The starting design is a nanobody that sits across the strands and neighbouring loops of its target, an SCP2 domain-containing protein from Pseudomonadota. Every structure and binding outcome here is computed, not measured.

Target: MAVVDAMGDWGHRWVTTQATMAHLDVKLLMWNMRRKINPDPMPRRRSIIQIIYRDLSLQSRNWWLIAEPGRDVDLCLVDPGFDVDLYITTDLRTMTEVWMGYRPIAGAIDGGSLVLVGNRELEATFQTWLGASRYAAMEKCVA

Starting nanobody: DVQLQASGGGSVQAGGSLRLSCVASQNLDSFILIGWYRQVPGSQRERVALIEDDHPDLAGSVEGRFTISRDNAKNSIYLQMNNLKPEDSAVYYCRALGRGLYWGQGTQVTVSS

Co-folded model of the target and the binder:
Amino acid sequence: MAVVDAMGDWGHRWVTTQATMAHLDVKLLMWNMRRKINPDPMPRRRSIIQIIYRDLSLQSRNWWLIAEPGRDVDLCLVDPGFDVDLYITTDLRTMTEVWMGYRPIAGAIDGGSLVLVGNRELEATFQTWLGASRYAAMEKCVA
Amino acid sequence: DVQLQASGGGSVQAGGSLRLSCVASQNLDSFILIGWYRQVPGSQRERVALIEDDHPDLAGSVEGRFTISRDNAKNSIYLQMNNLKPEDSAVYYCRALGRGLYWGQGTQVTVSS
């Protein structure tokens, strides 16, 4: 599940239907992920994270998260021009499944569908600062 | 491992031109992003120009003055810098993102008034 709060039970439904994942929306995913970022393990300075969805067109694949201590995380579609602390290369399905708790991050990395390159602290704490969909605990409700 | 060899830096008067070159040790299509960053001492590195899937993207501060291009046969990218200004003085770095993040050694560009 992506997804924004407005999407309600989107993540829960994914476990039960492949057709639901066929309608993934990168804008909706990114908006929800930004709202759930946990800055606690992140460096006590500005962090620039670029996410590249290789399965999407050039107009839709590049997203920037800007995390600063004491400020809400910003989401940008236009390159802010700053040096990037962490690059995340993936595909929309993989990131959606990882965020919703349906695919382990370690498995996605080992399989090559999720690639993290950059600041070691950001890489090592990715699971924690990415956060989780409020529906991640609901993945156990299969049916 | 990946090597990036940058060259073409130098000193020039304001209004002048320089051309930077960067030769990669492997095919450019193996990179997700490749391009140029610059750094003035005491400042963070800033993006100058990048190529993603043959699409150039230039920083606003250099748009209209700089051009980035690639030559796949030579595994090279180029930064043509025209109408140079003193604020363009910096160390310029070639950078590529592929399986890892690779940096070339810097080449100094100095623009005098």
């Amino acid at each position: 599940m992506a997804v924004v709060d407005a999407m309600g039970d989107w993540g829960h439904r994914w476990v039960t239907t492949q057709a639901t994942m066929a309608h993934l929306d990168v804008k909706l995913l990114m908006w929800n992920m930004r709202r759930k970022i946990n800055p606690d393990p992140m460096p006590r300075r500005r962090s620039i994270i670029q996410i590249i969805y290789r399965d999407l067109s050039l107009q839709s694949r590049n997203w920037w998260l800007i995390a600063e201590p004491g400020r809400d995380v910003d989401l940008c579609l236009v390159d802010p021009g700053f040096d990037v602390d962490l690059y995340i290369t993936t595909d929309l399905r993989t990131m959606t499944e990882v965020w919703m708790g349906y695919r382990p991050i370690a498995g996605a990395i080992d399989g090559g569908s999720l690639v993290l390159v950059g600041n070691r602290e950001l890489e090592a704490t990715f699971q924690t600062w990415l956060g989780a969909s409020r529906y991640a605990a609901m993945e156990k409700c299969v049916a | 491992d990946v090597q990036l060899q940058a060259s073409g830096g130098g000193s020039v008067q304001a209004g002048g031109s320089l051309r930077l070159s960067c030769v990669a040790s492997q095919n450019l299509d193996s990179f997700i992003l490749i391009g140029w960053y610059r750094q003035v001492p005491g400042s963070q590195r800033e993006r100058v120009a990048l190529i993603e899937d043959d699409h150039p993207d230039l920083a606003g501060s250099v748009e209209g003055r700089f051009t980035i291009s690639r030559d796949n046969a030579k595994n090279s990218i180029y930064l043509q810098m025209n109408n140079l200004k003193p604020e363009d003085s910096a160390v310029y770095y070639c950078r590529a993102l592929g399986r890892g993040l690779y940096w070339g050694q810097g080449t100094q560009v100095t623009v005098s008034s």

Numbering is sequential along each chain, with no antibody scheme. On the strands, the nanobody's Leu33 (CDR1) and Arg95, Leu97 and Leu101 (CDR3) gather around target Tyr87, with its Ile32 alongside. CDR2 meets target Leu58, Arg61 and Asn62, while framework Arg47 forms a salt bridge with target Asp79. Each round mutates the template, the best nanobody so far.

We begin with Leu33Phe and Leu97His. Both leucines rest on target Tyr87, and Leu97 also reaches target Val117. Set against the template, the variant is predicted to bind far worse. It has no reliable placement, so any explanation is an inference, but two rigid rings may fit poorly where the leucines sit.

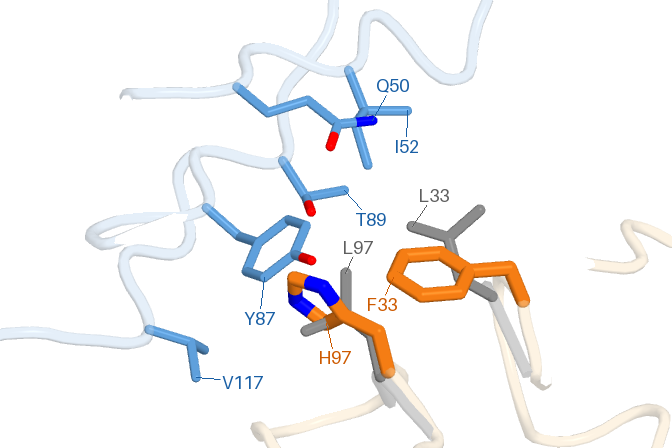
Leu33Phe and Leu97His overlaid on the template's pose near target Tyr87 and Val117, with old side chains gray, new ones orange and target residues blue. Dashes in these pictures mark polar contacts in a single prediction; the discussion ignores those that don't recur across predictions.

Round two combines Leu28Ile in CDR1 with Gly100Arg in CDR3. Leu28 has no lasting contact, and Gly100 only grazes target Val117. According to the model, the pair increases binding, and this becomes the template. Ile28 stays off the target and Arg100 still only grazes the valine, so the contacts do not explain the gain.

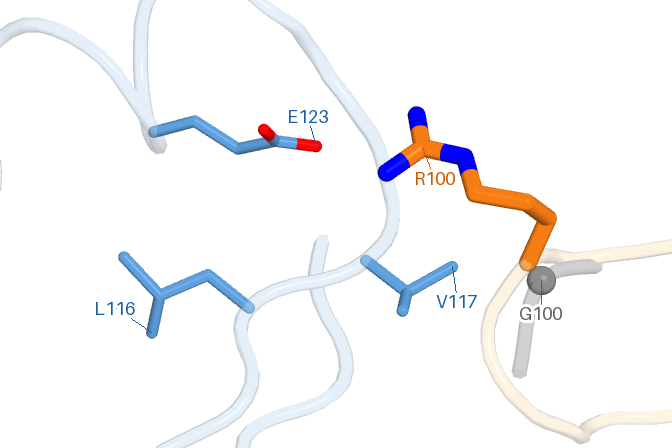
Gly100Arg beside target Leu116, Val117 and Glu123.

Next come Asp53Tyr, Arg95Trp and Leu97Glu. In CDR2, Asp53 pairs with target Arg54 and Arg61. Arg95 bridges to target Asp83 and hydrogen-bonds to target Tyr87, lying against that ring as Leu97 does. With these applied, predicted binding is greatly reduced. No dependable pose emerges, plausibly because salt bridges vanish while a carboxylate enters a hydrophobic patch.

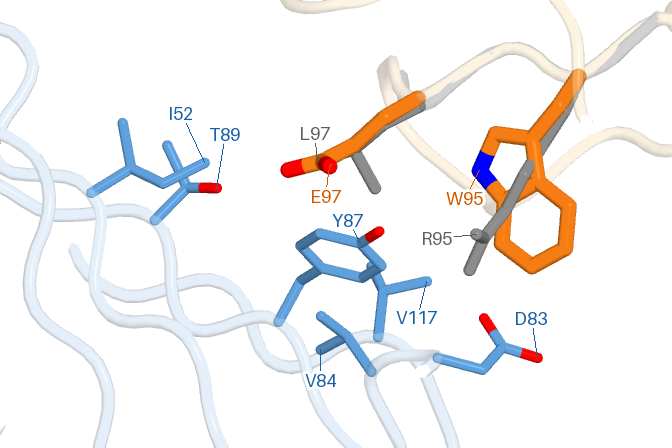
Arg95Trp and Leu97Glu on the template's pose, with target Asp83, Tyr87 and Val117.

Round four tries Glu52Ser and Arg100Leu. In CDR2, Glu52 leans on target Leu58, pairs with target Arg61 and hydrogen-bonds to target Asn62, while Arg100 skims target Val117. The variant's modelled binding is far inferior to the template's, and its position is uncertain. Serine may be too short to reach the glutamate's partners, though its effect is not isolated.

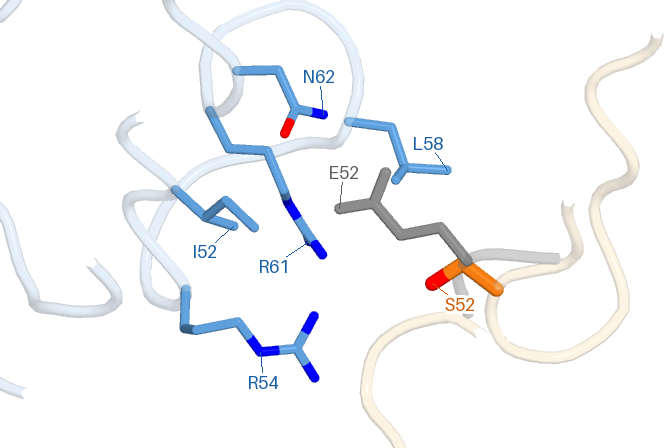
Glu52Ser on the template's pose, with target Leu58, Arg61 and Asn62.

Leu97Ile, Arg100Ser and Leu101Ile all fall in CDR3, where both leucines touch target Tyr87 and positions 97 and 100 border target Val117. The model has them decreasing binding sharply, with no clear docking position. Isoleucine is as greasy as leucine but branches nearer the backbone, so shape may matter here as well as hydrophobicity.

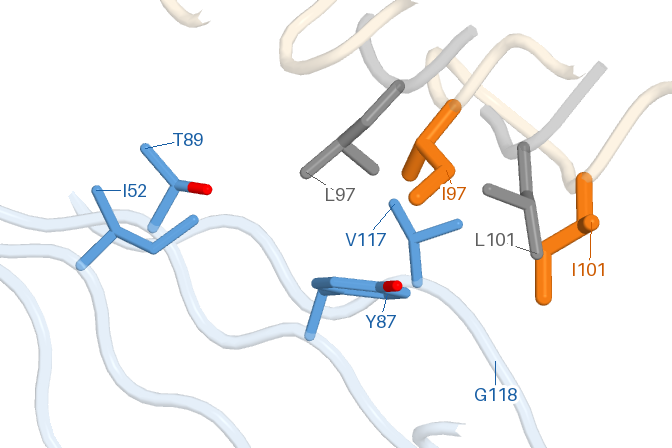
Leu97Ile and Leu101Ile near target Tyr87 and Val117.

Round six makes Leu33Asn, at a contact with target Tyr87, and Glu52Gln, facing target Leu58, Arg61 and Asn62. With both applied, binding is expected to weaken. Asn33 just brushes target Ile52, and Gln52 only skims target Ile52, Arg61 and Asn62. The nanobody's Arg95 also loses its salt bridge and its packing against the tyrosine. A polar residue at 33 may loosen that whole cluster.

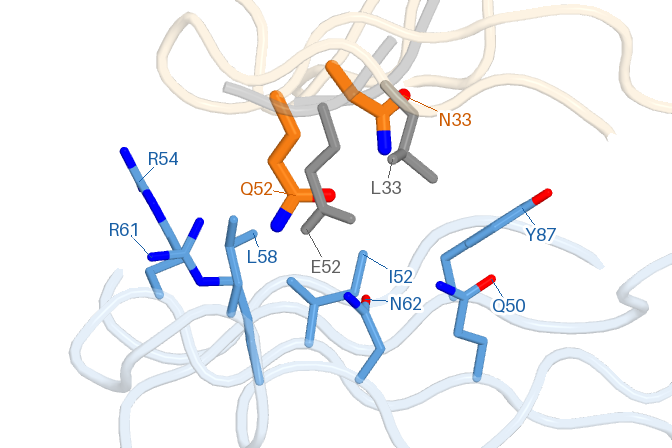
Leu33Asn and Glu52Gln among target Ile52, Arg61, Asn62 and Tyr87.

Ile32Leu and Leu97Asn follow. Ile32 lies against target Ile52, Arg54 and Thr89, and Leu97 spans target Tyr87 and Val117. Compared with the template, computed binding is much poorer, and the nanobody cannot be placed with confidence. Asparagine is probably a poor cover for that nonpolar surface, although the reshaping at 32 could contribute.

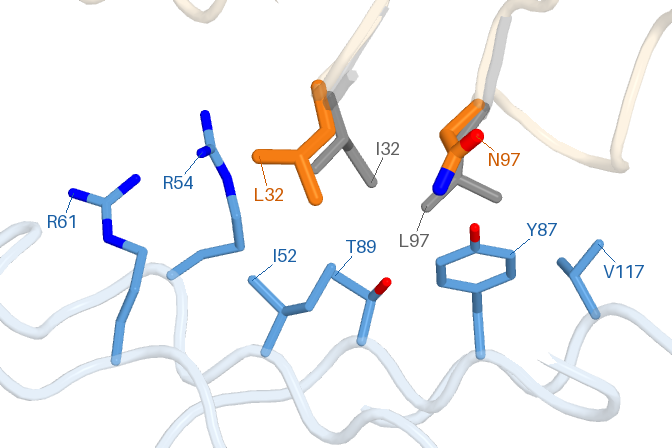
Ile32Leu and Leu97Asn on the template's pose, with target Ile52, Tyr87, Thr89 and Val117.

Round eight brings Leu97Thr, Gly98Pro and Leu101Lys, replacing two leucines on target Tyr87 and a glycine that grazes target Val117. In the model, binding decreases steeply and no trustworthy pose remains. Each mutation could be responsible, since threonine offers less hydrophobic surface, proline restricts the backbone and lysine adds a charge.

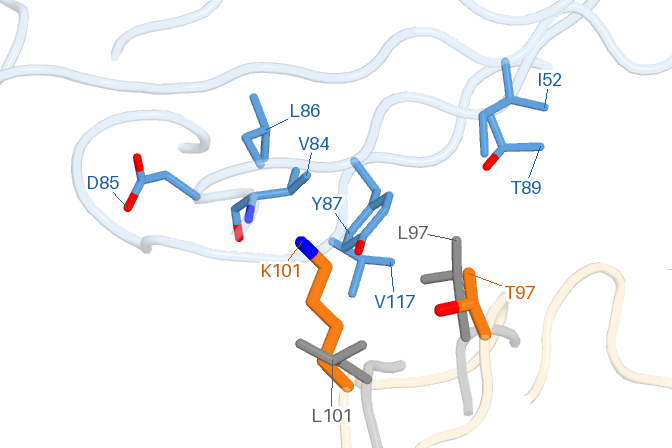
Leu97Thr and Leu101Lys on the template's pose, with target Asp85, Tyr87 and Val117.

Leu33Phe returns, now with His55Gly. Leu33 touches target Tyr87, and His55, in CDR2, rests on target Leu58. With this pair in place, predicted binding is heavily reduced. The pose is unresolved, but phenylalanine may crowd the tyrosine while glycine leaves no side chain to meet the target's leucine.

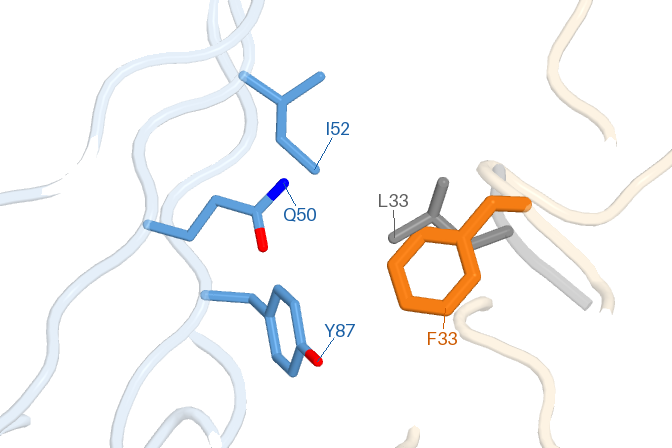
Leu33Phe beside target Gln50, Ile52 and Tyr87.

Round ten combines Glu52Gln, Gly98Ile and Arg100His. The glutamate engages target Leu58, Arg61 and Asn62, and the other two lightly touch target Val117. Against the template, modelled binding proves far inferior, without a settled pose. One possibility is that CDR3 needs the smallness or flexibility of Gly98, since both variants replacing it fare badly, though neither changes it alone.

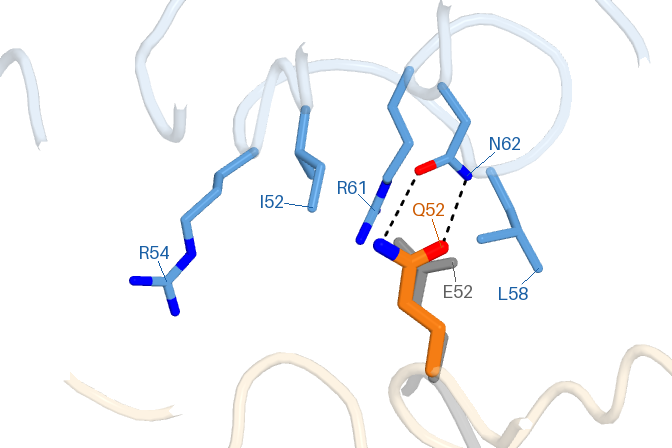
Glu52Gln near target Leu58, Arg61 and Asn62.

Glu52Asp and Leu97Ala shorten two side chains, one reaching target Leu58, Arg61 and Asn62, the other target Tyr87 and Val117. According to the model, they greatly decrease binding, and no convincing complex forms. The charges are unchanged, which suggests that lost reach and packing are to blame.

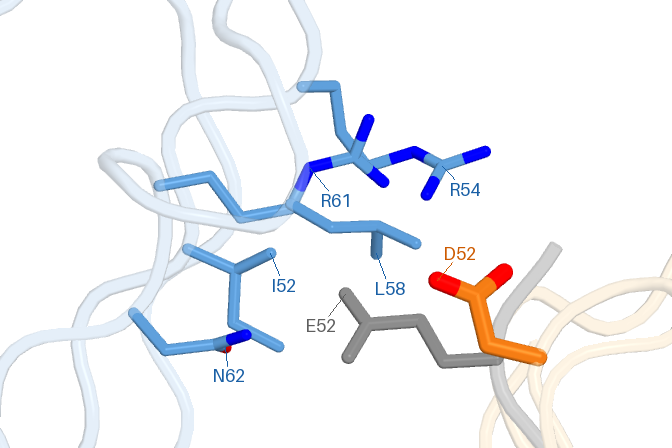
Glu52Asp on the template's pose, with target Leu58, Arg61 and Asn62.

Round twelve pairs Ile32Val with Glu52Gln. Ile32 contacts target Ile52, Arg54 and Thr89, and Glu52 contacts target Leu58, Arg61 and Asn62. With these applied, predicted binding is enhanced, and both enter the template. Val32 keeps target Ile52 and Thr89, while Gln52 keeps the packing on target Leu58 and the hydrogen bond to target Asn62. The salt bridges from position 52 to target Arg61 and from Arg95 to target Asp83 disappear, so neither seems essential. Glutamine preserves glutamate's length, which may be what counts, and its earlier poor showings probably reflect the accompanying mutations. Still, no new contact explains the gain, and neither mutation can take sole credit.

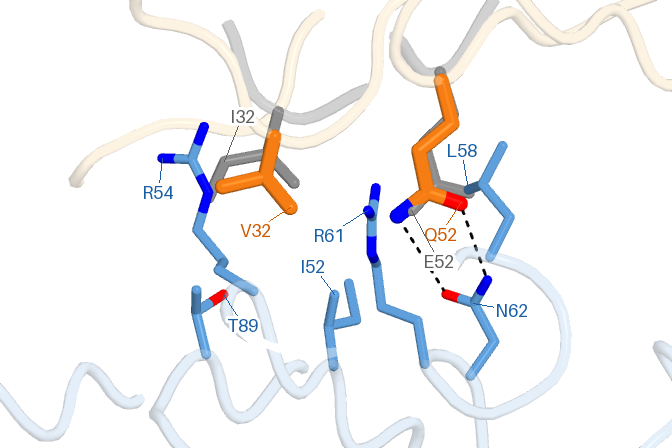
Ile32Val and Glu52Gln with target Ile52, Leu58, Asn62 and Thr89.

On this template come Leu33Gln and Gln52Arg. Leu33 here touches target Ile52 and Tyr87, and Gln52 holds target Leu58 and Asn62. By comparison, the variant is predicted to bind far less well. Arg52 trades those contacts for a salt bridge to target Asp79, Gln33 merely brushes target Gln50 and Tyr87, and the nanobody's Asp53 settles against target Arg61. The new ion pair apparently cannot repay the lost packing and hydrogen bond.

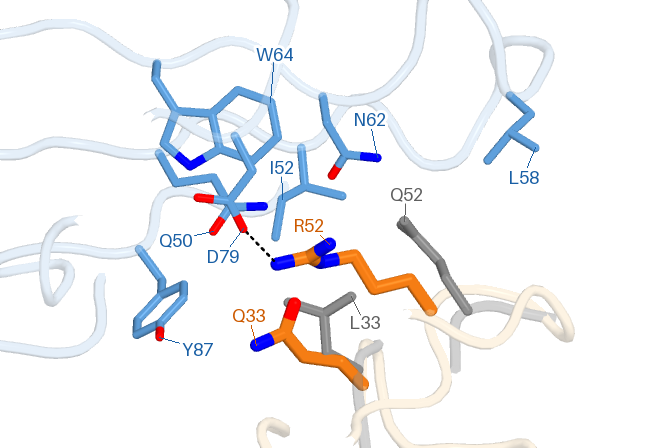
Leu33Gln and Gln52Arg among target Gln50, Leu58, Asp79 and Tyr87.

Round fourteen makes Asp53Gln, Leu97Glu and Leu101Phe. Asp53 pairs with target Arg61, and both leucines lie on target Tyr87. The model shows a large decrease in binding and cannot position the nanobody reliably. As in round three, the likely costs include a lost salt bridge and an acid on nonpolar surface.

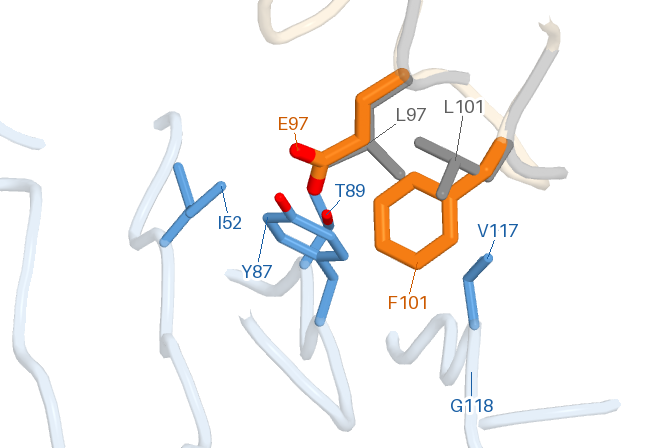
Leu97Glu and Leu101Phe on the template's pose, with target Tyr87 and Val117.

Next are Leu33Tyr, Asp53Gly and Arg99Phe. Leu33 meets target Ile52 and Tyr87, Asp53 bridges to target Arg61, and Arg99 in CDR3 skims target Val115 and Val117. With all three applied, binding is expected to fall a long way. There is no firm pose to inspect, but a ring at 33 may again be too bulky, and glycine cannot form the salt bridge.

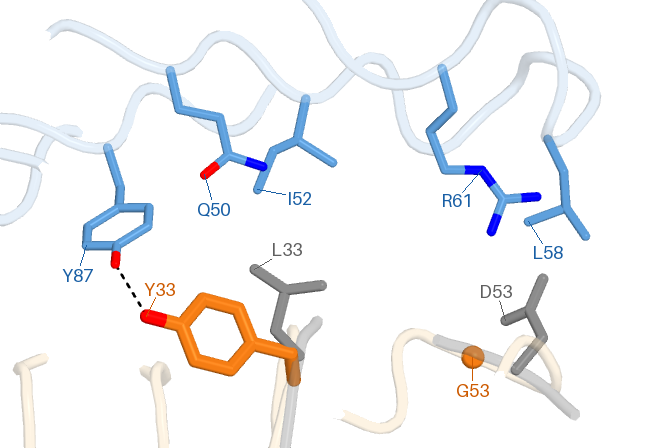
Leu33Tyr and Asp53Gly near target Ile52, Arg61 and Tyr87.

Round sixteen introduces Asp29Ser in CDR1, Pro56Ala in CDR2 and Arg100Asp in CDR3. The first two positions make no persistent contact, and Arg100 grazes target Val117. Set against the template, the variant has superior predicted binding, and all three are carried forward. Ser29 and Ala56 remain off the target and Asp100 is just as marginal, so the contacts offer no explanation. Opposite charges at 100 have now both accompanied gains, which argues against a specific ion pair there.

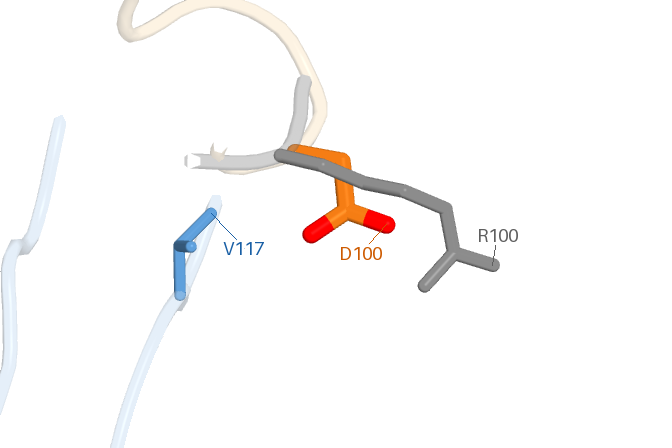
Arg100Asp beside target Val117.

Leu33Asp and His55Asp replace the residues resting on target Tyr87 and Leu58, respectively. According to the model, they decrease binding. Asp55 keeps target Leu58 and gains a salt bridge to target Arg61, Gln52 makes a backbone hydrogen bond with that arginine, and Asp53 pairs with target Arg54. The nanobody's Asp57 also escapes the like charge of target Asp79. However, Asp33 only brushes target Ile52, Arg95 stops packing against target Tyr87, and Gln52 leaves target Leu58. The lost packing seems to outweigh all the polar gains.

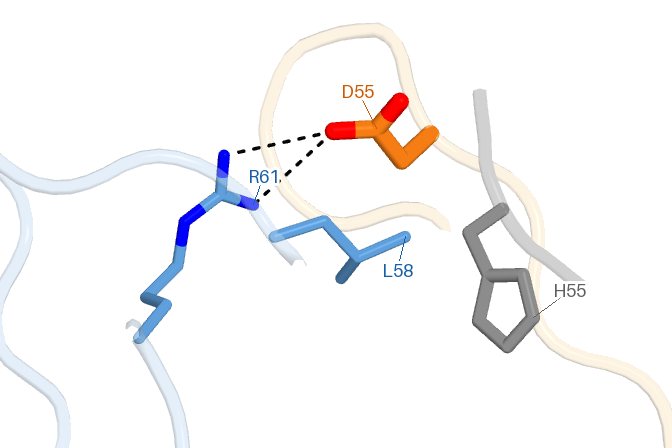
His55Asp with target Leu58 and Arg61.

Round eighteen joins His55Asp to Asp53Gly, where the histidine touches target Leu58 and the aspartate pairs with target Arg61. With these applied, computed binding is greatly reduced. Asp55 still meets target Leu58 but forms no salt bridge, Gly53 has no stable contact, and Gln52 slips off the same leucine. An acid at 55 apparently cannot stand in for the one at 53.

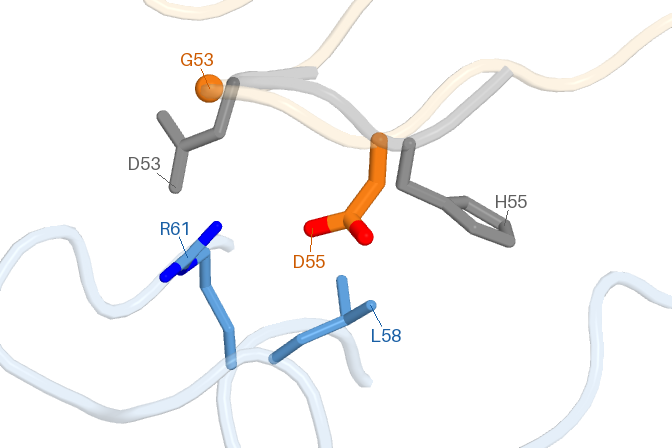
Asp53Gly and His55Asp with target Leu58 and Arg61.

The best design is therefore the one from round sixteen. It carries Leu28Ile, Asp29Ser, Ile32Val, Glu52Gln, Pro56Ala and Gly100Asp, has a confidently modelled interface, and is predicted to bind far better than the start.

Final nanobody: DVQLQASGGGSVQAGGSLRLSCVASQNISSFVLIGWYRQVPGSQRERVALIQDDHADLAGSVEGRFTISRDNAKNSIYLQMNNLKPEDSAVYYCRALGRDLYWGQGTQVTVSS

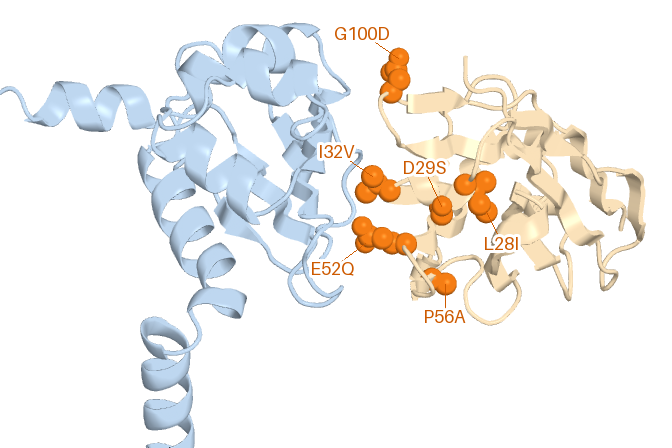
The final complex, with the target pale blue, the nanobody pale orange and side chains that differ from the start as orange spheres.

The predictions favor a binder that covers the target's strands with closely fitting aliphatic side chains: valine at 32 against target Ile52, Arg54 and Thr89, leucine at 33 on target Tyr87, and leucine at 97 across target Tyr87 and Val117. The binder's Arg95 adds packing and a hydrogen bond to that tyrosine. Toward the loops, they favor glutamine at 52 reaching target Leu58 and Asn62, aspartate at 53 for target Arg61, histidine at 55 on target Leu58, and arginine at 47 for target Asp79.

Because the mutations always come in groups, preferences at single positions remain inferences. Even so, every variant replacing the binder's Leu33, Asp53, His55, Leu97, Gly98 or Leu101 is predicted to bind worse, although the last two make no firm contact in the final complex. The predictions argue against rings or polar groups at 33 and 97, against shortening 52, and against trading packing for extra salt bridges. They favor conservative changes within the interface, with freer variation at its edge.